# Nanobody design against a BrnT family toxin

An isoleucine on one of the target's helices sits at the middle of this site, where side chains from both CDR1 and CDR2 of the starting nanobody meet it. The target is a BrnT family toxin from Pseudomonadota, possibly a single domain of it. Every structure and binding effect described here comes from computer modelling, and none is measured.

Target sequence: NRMNQKKNDISFESAILVFEDPLRISIQDRHTNGEERLQTIGRVKGVLMLLVAHTFFDEDDCDIIRIISARQVTIAERNKYEHG

Starting nanobody: DVQLVESGGGLVQAGGSLRLSCAASGFTVYDYVMYWGRQAPGKGREWVSGITARRGIKAYASSVKGRFTISRDNAKNTLYLQMNNLKPEDTALYYCVKFNYDPYDPSIDPDDWEYWGQGTQVTVSS

Residues are numbered sequentially along each chain, with no antibody scheme. The site pairs a helical face (target F12, E13, I16, L17, F19 and E20) with a strand edge (target C62 to I67), and target V44 and K45 lie on its flank. All swaps are in the binder. Each mutant is built on and compared with the template, the best design so far.

## CDR3 and the flank at target K45

The first mutant combines Y101E and P106I. Binder Y101 lies against target L17, V44 and K45 and hydrogen-bonds to the K45 backbone, while P106 only grazes target K45 and G46. For this variant, binding probably deteriorates sharply. The model cannot place it reliably, so its contacts are unknown. A charged glutamate seems a poor substitute for a ring on a greasy patch, though losing the proline may also matter.

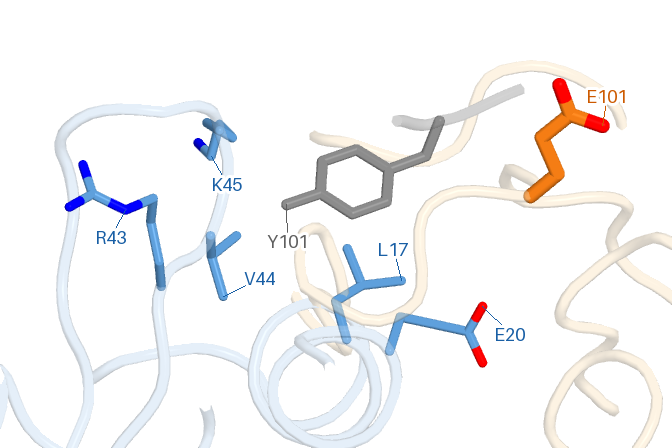
Y101E near target L17, V44 and K45, with the mutant laid onto the template's pose, the old side chain gray, the new one orange and target residues blue. Here and below, any dashes link polar atoms that lie close in one sampled model; the discussion ignores those that don't recur across predictions.

Next come A59W and Y101L. Binder A59 nestles among target I16, I65 and I67, and Y101 has the contacts just described. Checked in silico, the pair looks like a major downgrade, and no dependable pose emerges. Tryptophan may not fit the alanine's space, and leucine lacks tyrosine's flat ring and hydroxyl. Either swap could be responsible.

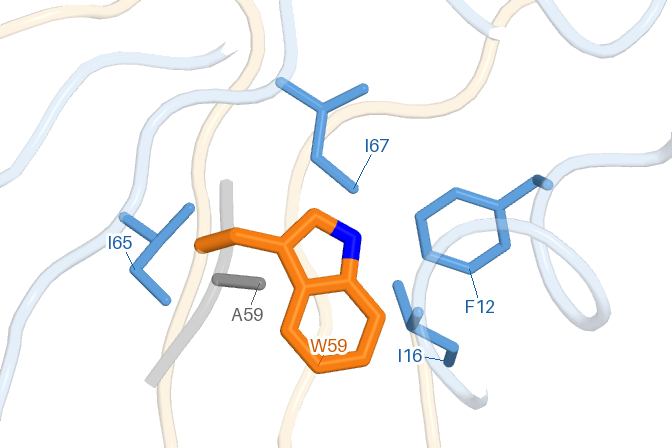
A59W among target F12, I16, I65 and I67.

The following mutant carries P106A and W113Y. Binder P106 brushes target K45 and G46, and W113 rests on K45. According to the structural model, these swaps leave binding essentially unaffected. Y113 still rests on the lysine and A106 skims G46, which suggests that a smaller ring can do the job at 113. The template is unchanged.

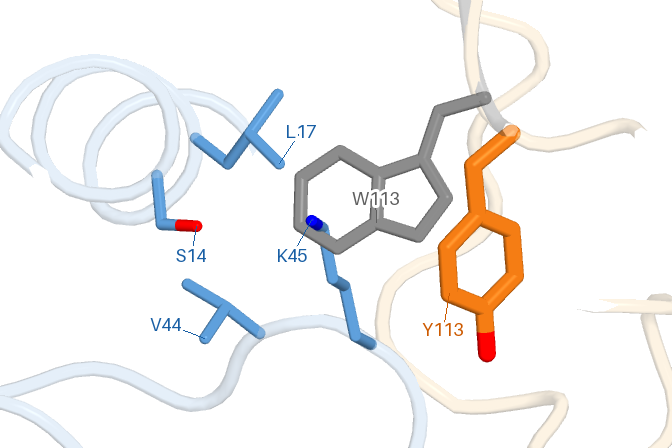
W113Y beside target S14, L17, V44 and K45.

## Around target F19 and L17

I57Y and F99H alter both sides of the site. Binder I57, in CDR2, contacts target D63 and I65, while F99, in CDR3, covers target E13 and L17. With these swaps, affinity will probably decrease. The mutant's placement is too uncertain to yield contacts. Tyrosine may crowd the strand, or histidine may be too polar for the leucine.

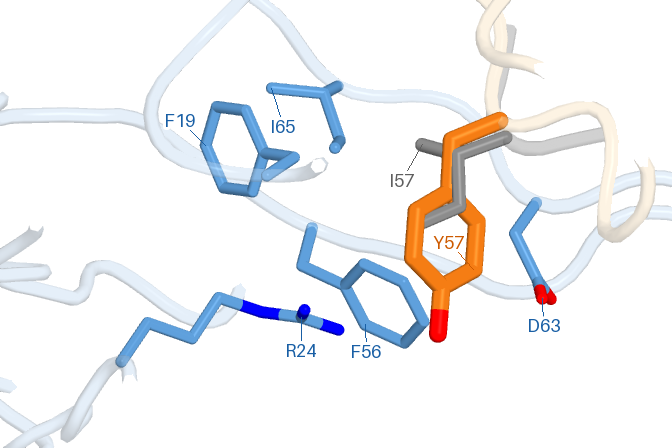
I57Y near target F19, R24, D63 and I65.

Y104R and D105E are neighbours in CDR3. Binder Y104 leans on target P22, and D105 has no lasting contact. This variant's engagement with the target likely remains steady. The pose shifts, neither new side chain holds onto the target, and binder Y101 leaves target V44. The P22 contact therefore appears dispensable, but the template stays as it is.

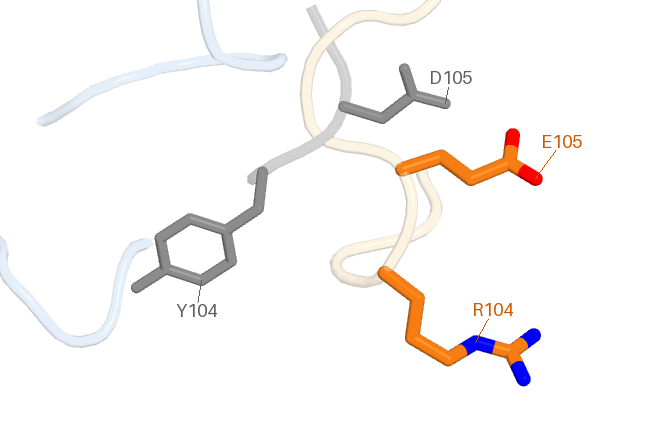
Y104R and D105E, with the template laid onto the new pose and no target residue close enough to draw.

Another mutant pairs G50S with F99Y. Binder G50 is just within reach of target I16, and F99 sits against target E13 and L17. Binding probably deteriorates severely, and the model finds no trustworthy arrangement. Each swap adds a hydroxyl-bearing group near the hydrophobic face of the helix, where there may be neither room nor a hydrogen-bond partner.

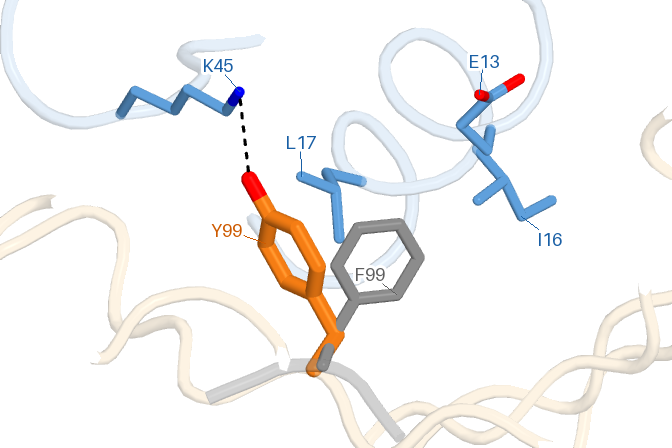
F99Y beside target E13, I16, L17 and K45.

I57V comes next, with P103D. Binder I57 meets target D63 and I65, and P103 lightly touches target E20 and G46. In silico, this looks like a wash, and neither swap is kept. V57 contacts target F19 and I65, while D103 grazes target K45. Binder K65 gains a salt bridge to target E35, and binder D102 and Y104 gain hydrogen bonds to target K45 and S14. Meanwhile, binder V33 and Y101 lose target I16 and V44, respectively, so gains and losses may cancel.

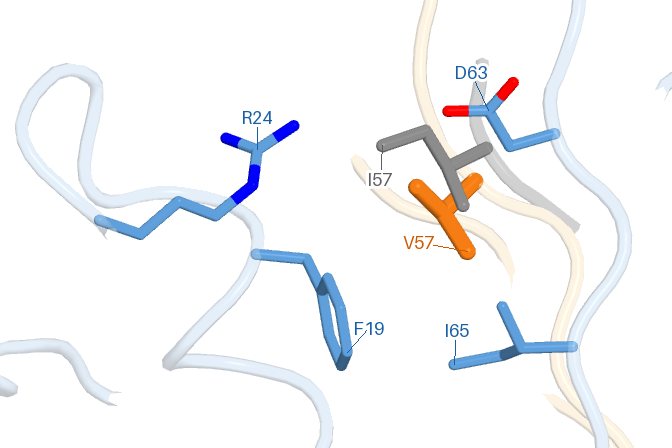
I57V near target F19, R24, D63 and I65.

F99M is a single swap, replacing the ring that covers target E13 and L17. According to the structural model, it increases binding. M99 touches the same two residues, so the contacts alone do not explain the gain. A flexible, nonpolar side chain may follow the helix surface more closely than a rigid ring can. This mutant becomes the template.

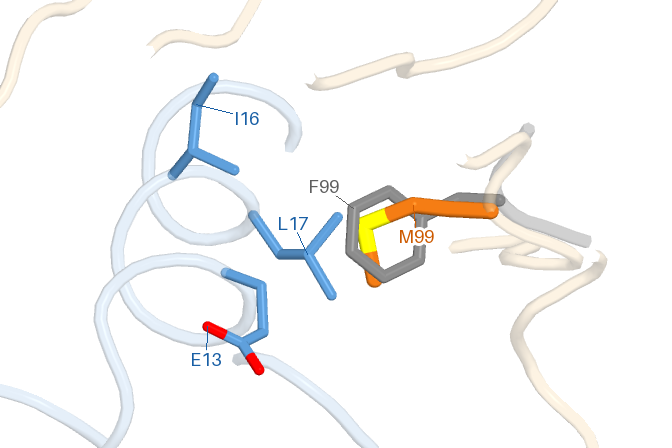
F99M against target E13, I16 and L17.

## CDR2 along the strand and helix

K58R changes a residue that lies against target C62 and forms backbone hydrogen bonds with the backbone of target D63 and I65. Affinity will probably stay put. R58 retains all of these contacts, although binder W113 loses one it has in the template with target L17. Strand pairing uses main-chain atoms, which plausibly explains why either long basic side chain serves. The template keeps lysine.

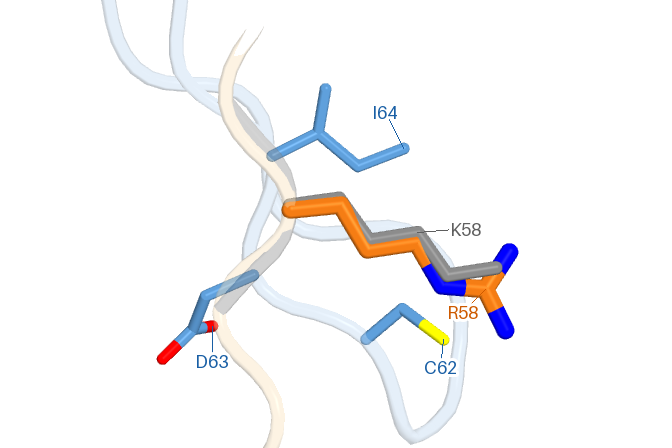
K58R alongside target C62, D63 and I64.

I57V and K58R are then combined, at the positions that contact target D63 and I65 and pair with that strand. Engagement likely remains steady, so neither is adopted. V57 touches target F19 and I65, and R58 preserves the pairing. Binder V33 loses target I16, while binder R55 loses both a salt bridge to target D63 and a close approach to the like-charged target R24. Those two electrostatic changes may offset each other.

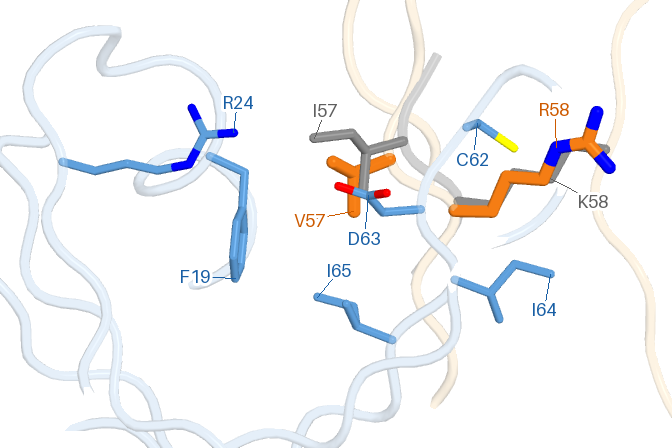
K58R and I57V with target F19, R24 and C62 to I65.

The next mutant carries Y35S and I57L. Binder Y35, in CDR1, rests on target E13, and I57 on target D63 and I65. Binding probably persists unchanged. L57 keeps the isoleucine's partners, whereas S35 merely brushes target I16. Binder S62 now meets target R66, and binder Y101 hydrogen-bonds to the backbone of target R43. The ring at 35 seems replaceable, unless these additions mask its loss. The template stands.

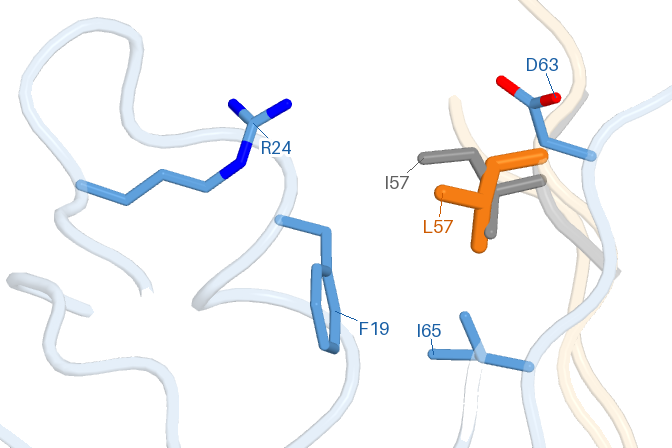
I57L near target F19, R24, D63 and I65.

T52S and Y104F each remove one small group. Binder T52 presses against target I16, while Y104 has only marginal contact with target P22 in this template. Checked in silico, the pair looks like a downgrade. S52 loses I16 and only skims target E20, and F104 has no stable partner. Since position 104 tolerated arginine earlier, the missing threonine methyl is the likelier cause, though it is not tested alone.

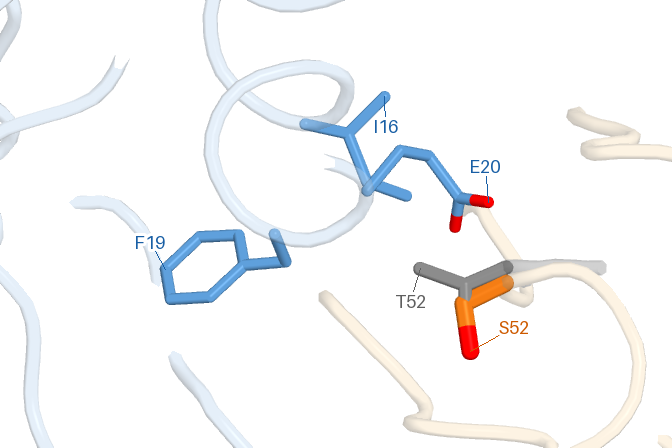
T52S beside target I16, F19 and E20.

## The helix glutamates and the tip of CDR2

A53S and E114Q both lie near acidic residues. Binder A53 hydrogen-bonds through its backbone to target E20, and binder E114 sits close to the like-charged target E13. According to the structural model, the pair increases binding. S53 keeps the backbone bond and adds a side-chain hydrogen bond to E20, while neutral Q114 only grazes E13. The added bond and the relief of repulsion could each contribute, and both swaps enter the template.

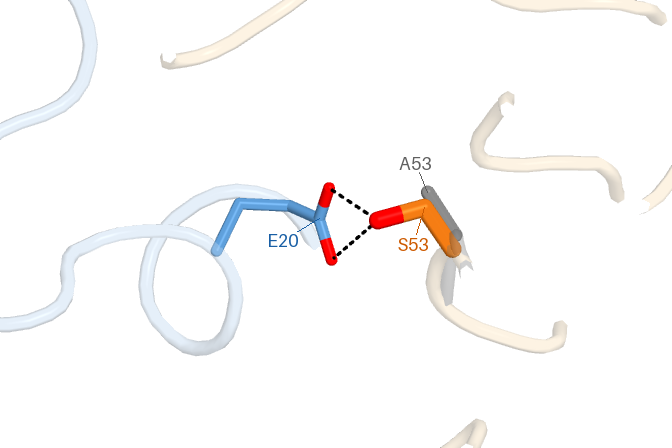
A53S next to target E20.

S53Y and M99W follow. Binder S53 holds target E20 through backbone and side chain, and M99 lies on target E13 and L17. With these swaps, affinity will probably fall steeply. No credible pose is found. Tyrosine is unlikely to reproduce serine's short-range hydrogen bond, and tryptophan may be too bulky against the helix, but their effects cannot be separated.

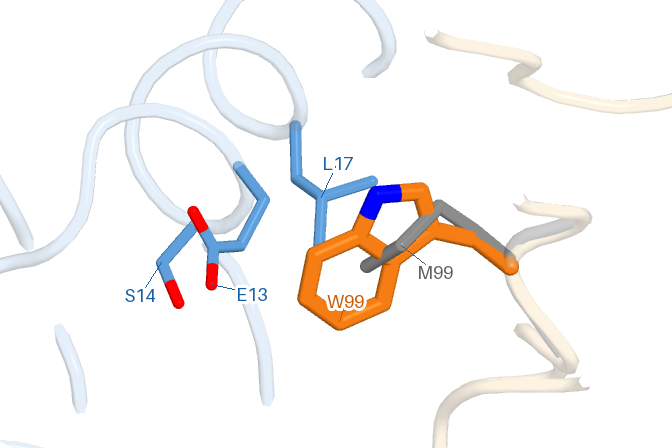
M99W near target E13, S14 and L17, with the mutant laid onto the template's pose.

R55G is paired with I57V. In this template, binder R55 just brushes target D61 and C62, while I57 contacts target F19, D63 and I65. The variant's engagement likely intensifies, and it becomes the template. G55 skims C62, and V57 retains F19 and I65. Binder G56 gains a backbone-to-backbone hydrogen bond with target D63, and binder T52 and K58 reach target F19 and I64, respectively, although binder P110 leaves target K45. Glycine may let the turn settle against the strand. Earlier mutants containing I57V were predicted to be neutral, which points toward R55G without isolating it.

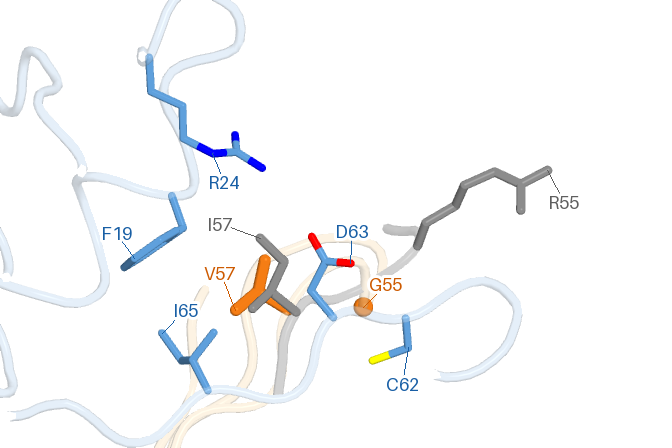
I57V and R55G with target F19, R24, C62, D63 and I65.

V57T exchanges a methyl for a hydroxyl on the side chain touching target F19 and I65. Binding probably persists unchanged. T57 keeps both partners, while binder W113 loses target L17. Threonine's similar branched shape appears to suffice here, and the template retains valine.

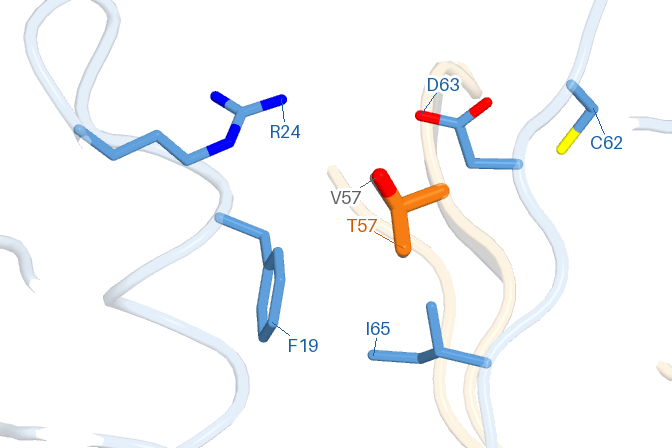
V57T near target F19, R24, C62, D63 and I65.

## The resulting interface

The best design carries A53S, R55G, I57V, F99M and E114Q. It is predicted to bind far better than the starting nanobody, with moderate confidence in the modelled interface.

Final nanobody: DVQLVESGGGLVQAGGSLRLSCAASGFTVYDYVMYWGRQAPGKGREWVSGITSRGGVKAYASSVKGRFTISRDNAKNTLYLQMNNLKPEDTALYYCVKMNYDPYDPSIDPDDWQYWGQGTQVTVSS

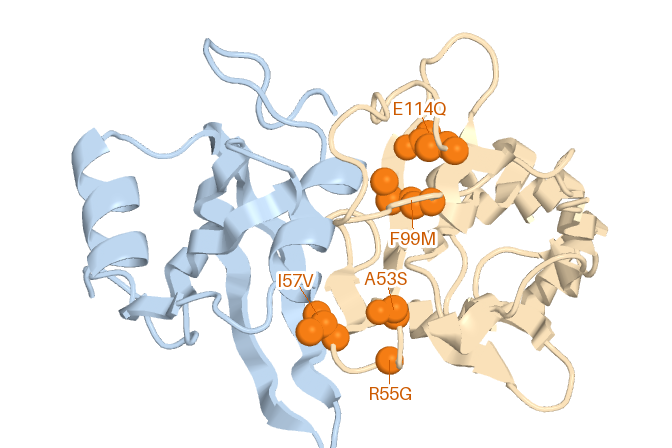
The whole final complex, with the target pale blue, the binder pale orange and side chains that differ from the start as orange spheres.

## What the target wants

The predictions favor a binder that pairs with the target's strand edge while covering the neighbouring helix. Binder G56, K58 and Y60 supply backbone hydrogen bonds to target D63, I65 and I67. Lysine or arginine serves at 58, and glycine at 55 with valine at 57 is the preferred combination. Position 57 also accepts other modestly sized side chains, namely isoleucine, leucine and threonine.

On the helix, the model favors close nonpolar contact. Binder V33, T52 and A59 surround target I16, and framework W47 covers target F12, E13 and I67. Flexible methionine at 99, the only gain traced to a single swap, joins binder Y101 and W113 on target L17. The target's glutamates appear to suit a small hydrogen-bond donor at binder 53 and a neutral residue at 114. Binder positions 103 to 106 look comparatively tolerant.

The predictions argue against large rings at binder 53, 57 and 59, polar or larger rings at 99, a side chain at 50, trimming T52 and replacing Y101. Each of these cautions comes from a double mutant, so the share due to any one swap remains uncertain.